Q: How can a nanobody grip a largely helical surface where greasy side chains lie among charged ones? That is the problem posed by this GTA-gp10 family protein from Sphingomonadales.

Target sequence: MSDHPANAARGEHELKLGKTCYVLRPSYAAISAAEAKTGHSLMALLRLADASDLSLAHLGVVVAELIRAGAGKGDDLTAGVNAERIAELIFEEGMPHVMARVTICLLDAASGGRTATGEMKPVAEMAIS

Starting nanobody: QVQLVESGGGLVQAGGSLRLSCAASGIISRITVAGWYRQAPGKERELVAGITSKGGATYYADSVKGRFTISRDNAKNTVYLQMNSLKPEDTAVYYCAAFNSSLFLEVYWGQGTQVTVSS

Predicted structure:
Amino acid sequence: MSDHPANAARGEHELKLGKTCYVLRPSYAAISAAEAKTGHSLMALLRLADASDLSLAHLGVVVAELIRAGAGKGDDLTAGVNAERIAELIFEEGMPHVMARVTICLLDAASGGRTATGEMKPVAEMAIS
Amino acid sequence: QVQLVESGGGLVQAGGSLRLSCAASGIISRITVAGWYRQAPGKERELVAGITSKGGATYYADSVKGRFTISRDNAKNTVYLQMNSLKPEDTAVYYCAAFNSSLFLEVYWGQGTQVTVSS
């Protein structure tokens, strides 16, 4: 169990897998790792997730990185989750449910409104159009 | 040209209702995944509701669950936020963000619409 509630101001979302409710955090570190490990850009991941075309293996990678970024300080178990094990939990929990939650989390990451740590930027720094 | 236009904001008494609309035009040919954000004075902007392209999967922040409903009308290329049982704490500028399904692969923001809830 993650030991802190999700903080919406940091774009954190809750996701239950098995008996554990994880915090997903779309930080730069999480997104950068997900891009590197999947070979897909953030925008491609968002498109694939929304279309339900993201593979289970890649969904597991993305979710694992988001979980690691959402781990509380000192929560080494959550910070070290394994992507393959996460993919197994996703299969058991239900791919459509998890895919939908990840899609919303990726929209939040792709919005251009967050700092590297996941905090929202002021509106004046975002493009209108 | 790319435009998301929010509308439906205004002044309302606590307990009242408002319906926000986010209509896309120009090169935003299809809204796919979209979200409503809000920012109160002196506070950080937060995602309050999100919806996927198919409309079956939604997200709500805990502070609005049971009171707000996000929905979409794909024929009108519009996303809505129905806000019921409004509280003074809901006072904020509300912004729509939408993922564009066109060739540009971008997330776009509207200009915002003010919602003010008086006690």

A: It has to cover the nonpolar patch while accommodating the charges around it. At the start, the binder's CDRs lie against the target's L46, T103, I104 and L107, while binder S53 and Y37 hydrogen bond to target D50 and D108, respectively. All structures and binding changes here are computed, and none has been checked by measurement. Numbering runs sequentially along each chain, with no antibody scheme, and every swap is in the binder.

Q: What does Y59V/L105D do to the starting design?

A: It comes out ahead in the prediction and becomes the best design so far. In CDR3, L105 only grazes the target's M43 and R47, whereas D105 rests against M43 and forms a salt bridge with R47. In CDR2, valine at 59 keeps the tyrosine's contact with target I104 and trades H13 for R101. Binder L47 also reaches I104, though binder K65 now sits near the like-charged R101. The salt bridge is a plausible source of the gain, but the swaps arrive together.

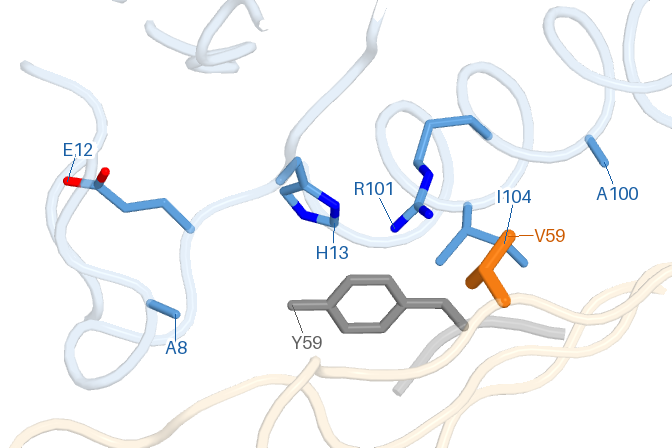
Y59V is shown near target H13, R101 and I104, with the old side chain gray, the new one orange and target residues blue. Only one of the repeated predictions is pictured each time, with dashes for its possible hydrogen bonds; the text goes by what most predictions agree on, which may be fewer bonds.

Q: With those carried forward, what about G35P?

A: The calculation disfavors it. This CDR1 glycine hardly reaches the target's L107, and proline makes fuller contact. The contacts don't explain the loss, though proline's restricted backbone and missing amide hydrogen may suit this strand poorly.

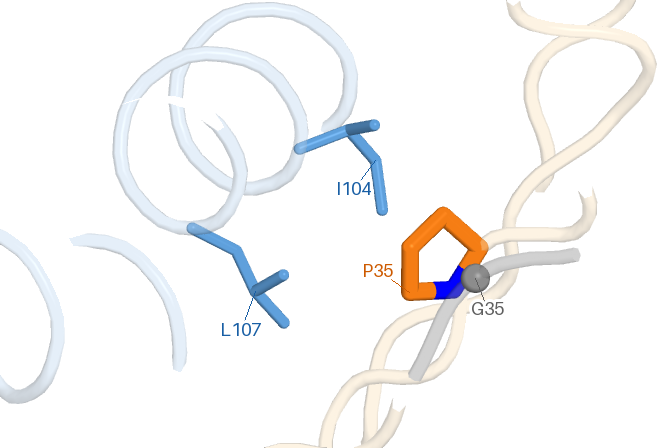
G35P is shown with target I104 and L107.

Q: And G35K at the same spot?

A: That falls far behind in the prediction. Lysine lies along the target's L107, makes a salt bridge with D108 and hydrogen bonds to S111. However, binder Y37 stops packing against D108, and binder L47 loses I104. Partly burying a charge and disturbing its neighbors may cost more than the new bonds repay.

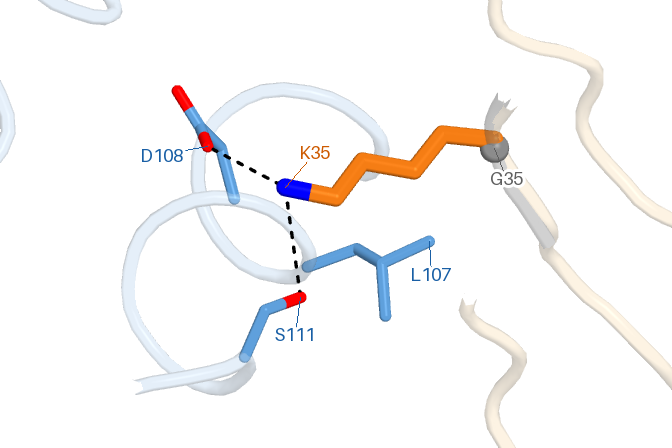
G35K is shown with target L107, D108 and S111.

Q: How does G50M/V59G fare in CDR2?

A: It is predicted to diminish binding sharply. Methionine presses against the target's T103 and I104, where the binder's G50 only brushed I104, while glycine at 59 gives up R101 and most of the hold on I104. Binder V33 loses target L107 and binder T52 loses T103, although binder Q39 gains V123. Crowding at one position and a gap at the other could both contribute.

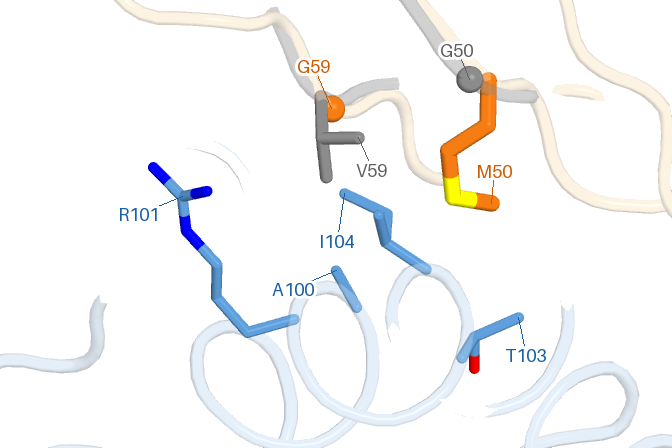
G50M/V59G is shown with target A100, R101, T103 and I104.

Q: What happens with G50F/D105N?

A: The calculation strongly disfavors the pair. Phenylalanine reaches the target's T103, I104 and L107, but the binder settles into a different position, with its T52 off T103 and its F104 against target M43 and R47. Neutral N105 loses the salt bridge to R47. The ring may be wedging the surfaces apart, but its effect can't be separated from the lost charge.

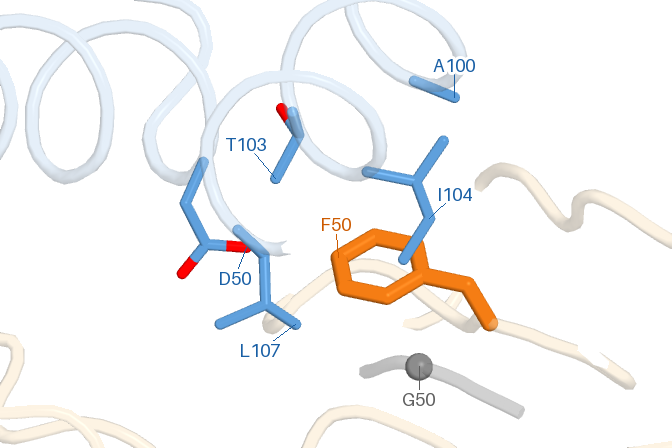
G50F is shown with target D50, A100, T103, I104 and L107.

Q: What about S53D/E106D?

A: It comes out behind in the prediction. Binder S53 in CDR2 hydrogen bonds to the target's D50, and aspartate replaces that pairing with neighboring negative charges. The binder moves, its T32 and K54 bond to D50 instead, and its L47 and T52 lose their packing. In CDR3, position 106 goes from no lasting contact to skimming target M43. Repulsion at 53 seems the likelier cause.

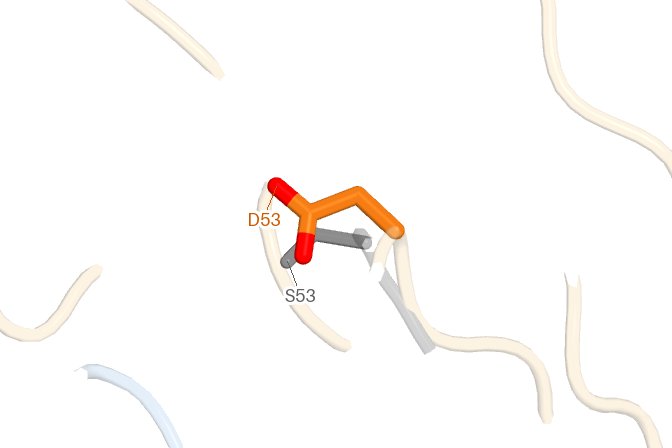
S53D is shown with the old binder laid onto the new pose and no target residue close enough to draw.

Q: How does G35M/F99L compare?

A: It is predicted to boost binding, so it becomes the best design so far. Where glycine offered almost nothing, M35 lies across the target's I104, L107 and D108. In CDR3, leucine keeps the phenylalanine's contact with target L46, while binder D105 slips off M43. Methionine may fill the space without lysine's charge or proline's backbone constraint, though F99L could share the credit.

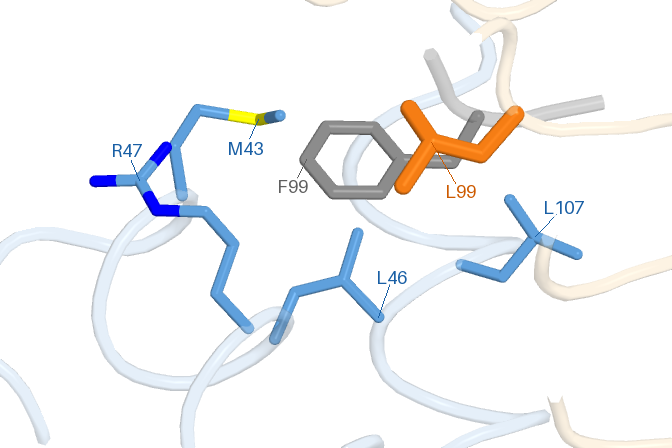
F99L is shown with target M43, L46, R47 and L107.

Q: Building on that, what does T58I/V59T do?

A: The prediction puts it behind. Binder position 58 makes no lasting contact with either side chain. T59 keeps the target's R101 and I104 and adds a hydrogen bond to R101, but loses A100, which binder A57 picks up. Since contacts are mostly gained, they don't readily explain the result. A hydroxyl may suit this partly greasy spot less well, or I58 may be responsible.

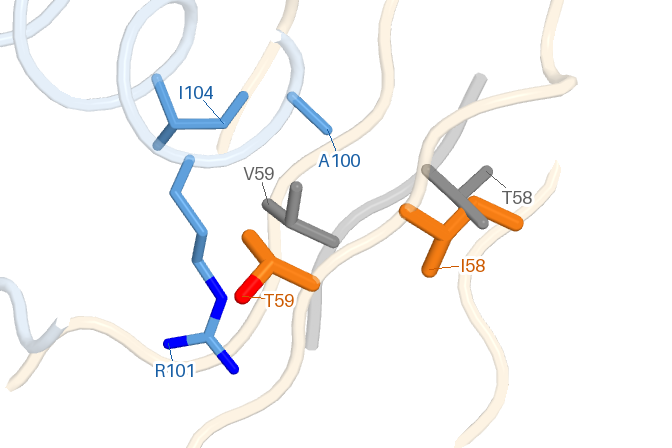
T58I/V59T is shown with target A100, R101 and I104.

Q: And T32I/I51L?

A: This pair is disfavored by the calculation. In CDR1, isoleucine at 32 skims the target's R47 as well as the D50 that threonine skimmed. In CDR2, position 51 stays marginal to target I104. Such small contact changes leave the loss unexplained.

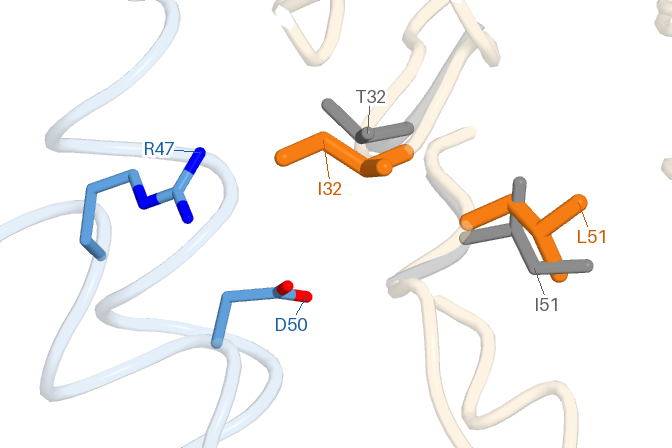
T32I/I51L is shown with target R47 and D50.

Q: What does K54Q do alone?

A: Predicted binding is essentially unchanged, and the swap is not kept. Lysine and glutamine both make only glancing contact with the target's D50, so the positive charge at this CDR2 position appears to contribute little.

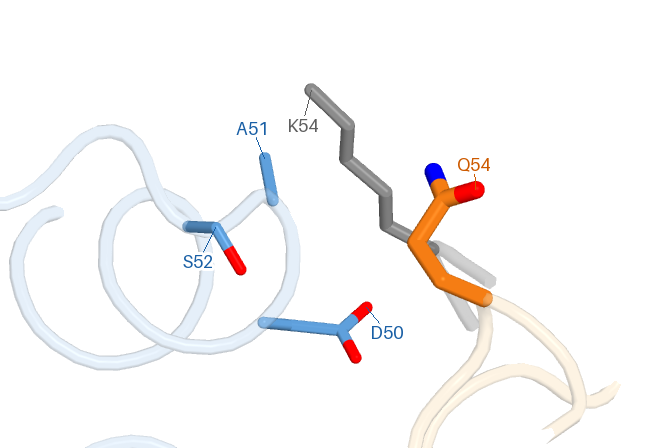
K54Q is shown with target D50, A51 and S52.

Q: And G50A?

A: It comes out far behind in the prediction. The added methyl group meets the target's I104, and binder M35 loses its own contact there. This round isolates the binder's position 50. Together with the methionine and phenylalanine variants, it suggests that the surfaces fit best with no side chain here.

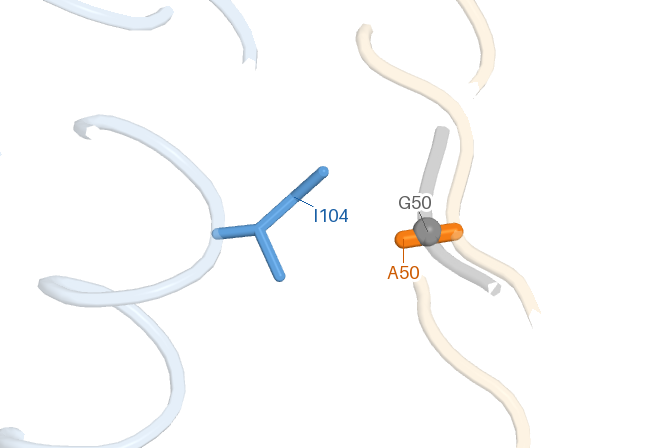
G50A is shown with target I104.

Q: How does V33L/L99F fare?

A: It is predicted to diminish binding greatly. In CDR1, leucine keeps the valine's contacts with target D50, T103 and L107 and adds L46. The restored F99 also touches L46 and extends to M43. Two larger side chains converging on L46 may overfill the space, although neither is tested alone.

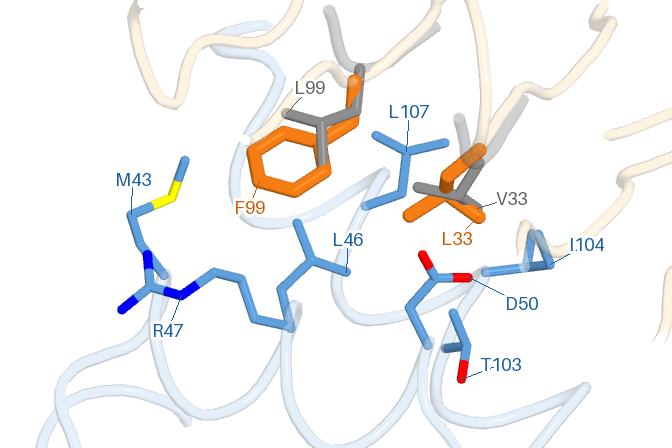
V33L/L99F is shown with target M43, L46, R47, D50, T103, I104 and L107.

Q: What about N100V in CDR3?

A: The calculation favors it, making this the best design so far. Neither asparagine nor valine has lasting contact with the target, so the interface offers no explanation. Valine might help the loop hold a suitable shape, but that is conjecture.

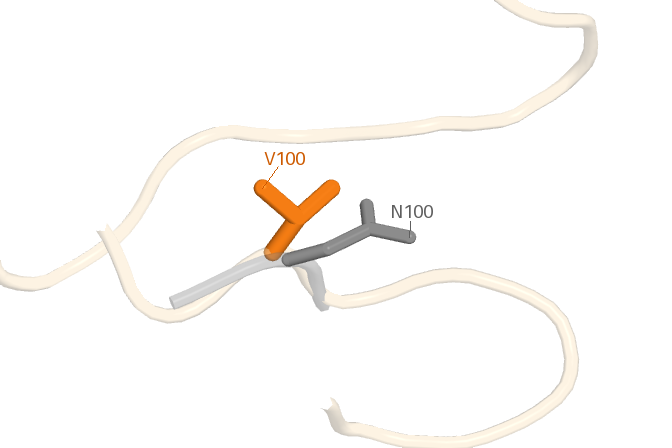
N100V is shown with no target residue close enough to draw.

Q: With V100 in place, what does S53R/D105Q do?

A: It lands far behind in the prediction. R53 replaces the serine's hydrogen bonding to target D50 with a salt bridge. Q105 still touches target R47 and makes a backbone hydrogen bond with it, but the charge pairing is gone. Binder T32 and V33 gain bonds to D50, while binder R45, Y95 and V107 lose target G113, V123 and A110, respectively. Bulk at 53 or lost charge at 105 could be unsettling the wider fit.

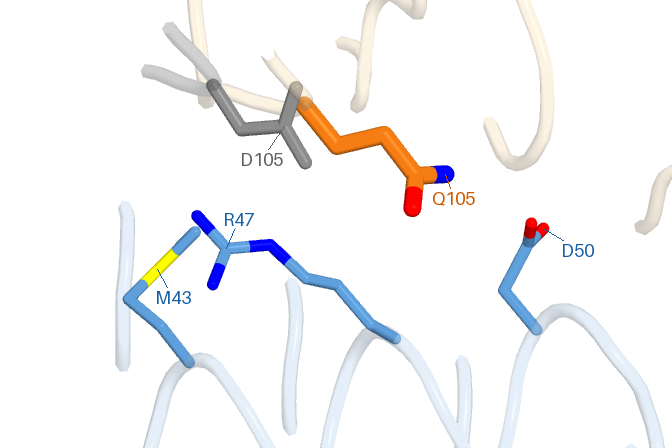
D105Q is shown with target M43, R47 and D50.

Q: And A34M/D105W?

A: The calculation disfavors it heavily and yields no reliable bound arrangement, so the new contacts are unknown. Beforehand, A34 in CDR1 lies just within reach of the target's I104 and L107, and D105 pairs with target R47. Tryptophan cannot make that salt bridge, and either larger side chain might be hard to accommodate.

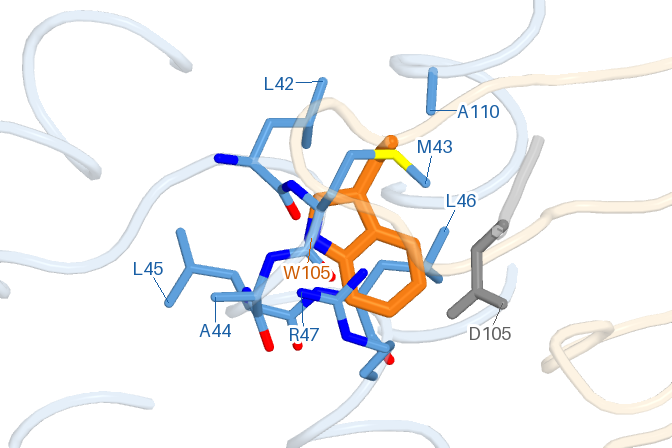
D105W is shown on the earlier design's pose, near target M43, L46 and R47.

Q: What comes of V33P/K54Q?

A: The prediction is about level, and the best design so far stands. Proline keeps the valine's contacts with target D50 and T103 but loses L107, and binder R45 loses target M126. Position 54 has no lasting contact before or after. A compact residue at 33 seems tolerable even without reaching L107.

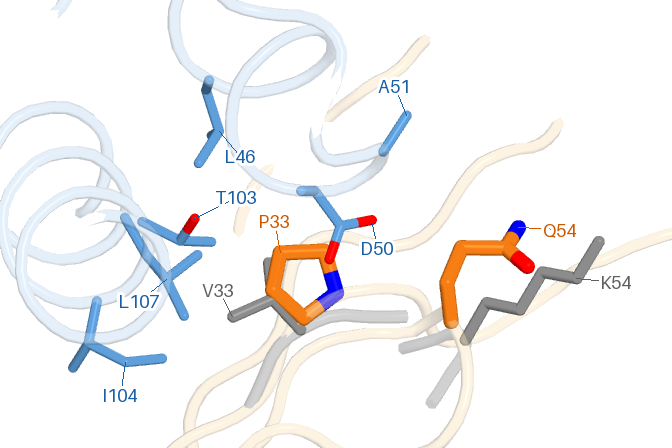
V33P/K54Q is shown with target L46, D50, T103, I104 and L107.

Q: How about I51K/T52A?

A: It is predicted to diminish binding. Binder T52 rests against the target's T103, whereas alanine only brushes D50, T103 and I104. Position 51 remains marginal to I104, and binder R45 again loses M126. The thinner packing at 52 may matter, as may putting a charge at a position that usually faces the nanobody's core.

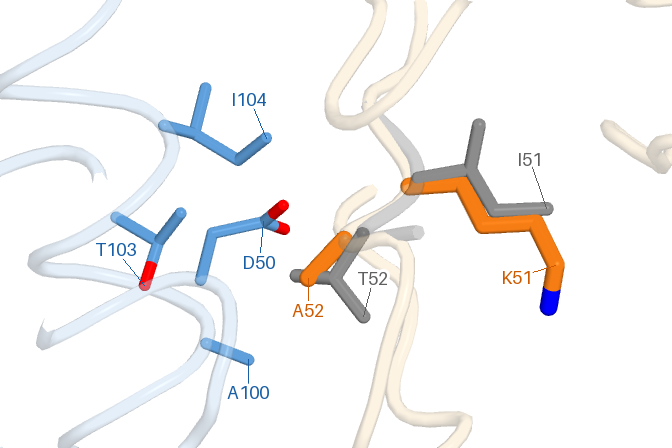
I51K/T52A is shown with target D50, A100, T103 and I104.

Q: Which design is best overall?

A: It is the one carrying G35M/Y59V/F99L/N100V/L105D, which comes out far ahead of the start in the prediction and has a confidently modelled interface.

Its sequence is: QVQLVESGGGLVQAGGSLRLSCAASGIISRITVAMWYRQAPGKERELVAGITSKGGATVYADSVKGRFTISRDNAKNTVYLQMNSLKPEDTAVYYCAALVSSLFDEVYWGQGTQVTVSS

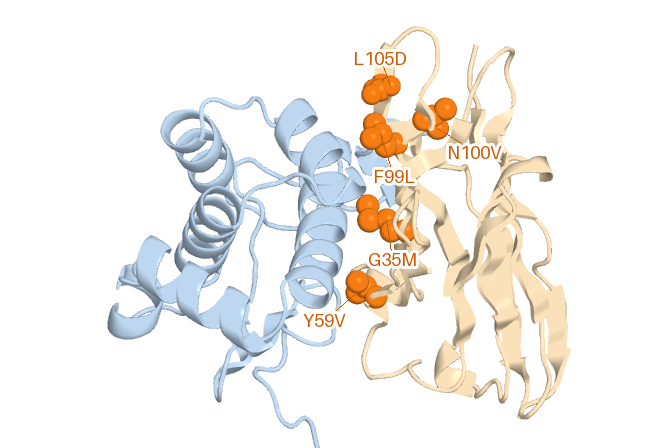
The whole final complex is shown with the target pale blue, the binder pale orange and side chains that differ from the start as orange spheres.

Q: What does this target want from a binder?

A: The predictions favor close, uncrowded nonpolar packing over the target's L46, T103, I104 and L107. The binder supplies it with compact V33, flexible M35, and L47, T52, V59, L99 and V107. Keeping glycine at binder position 50 appears to leave room for that fit. Valine is also favored at binder position 100, away from direct contact.

Around that patch, the favored design pairs a small hydroxyl at binder 53 with target D50, an acid at binder 105 with target R47, and binder Y37 with target D108. Its framework extends the interface, with R45, Y95 and W109 against the target's M120, V123 and M126, respectively, though those positions go untested.

On the binder, the predictions argue against any side chain at 50 and against lysine or proline at 35. Less firmly, since the swaps come in pairs, they discourage a charge at 53, losing the acid at 105, trimming 52 or 59 to alanine or glycine, respectively, and enlarging 33 and 99 together. An extra contact or salt bridge is not enough if it displaces the packing already there.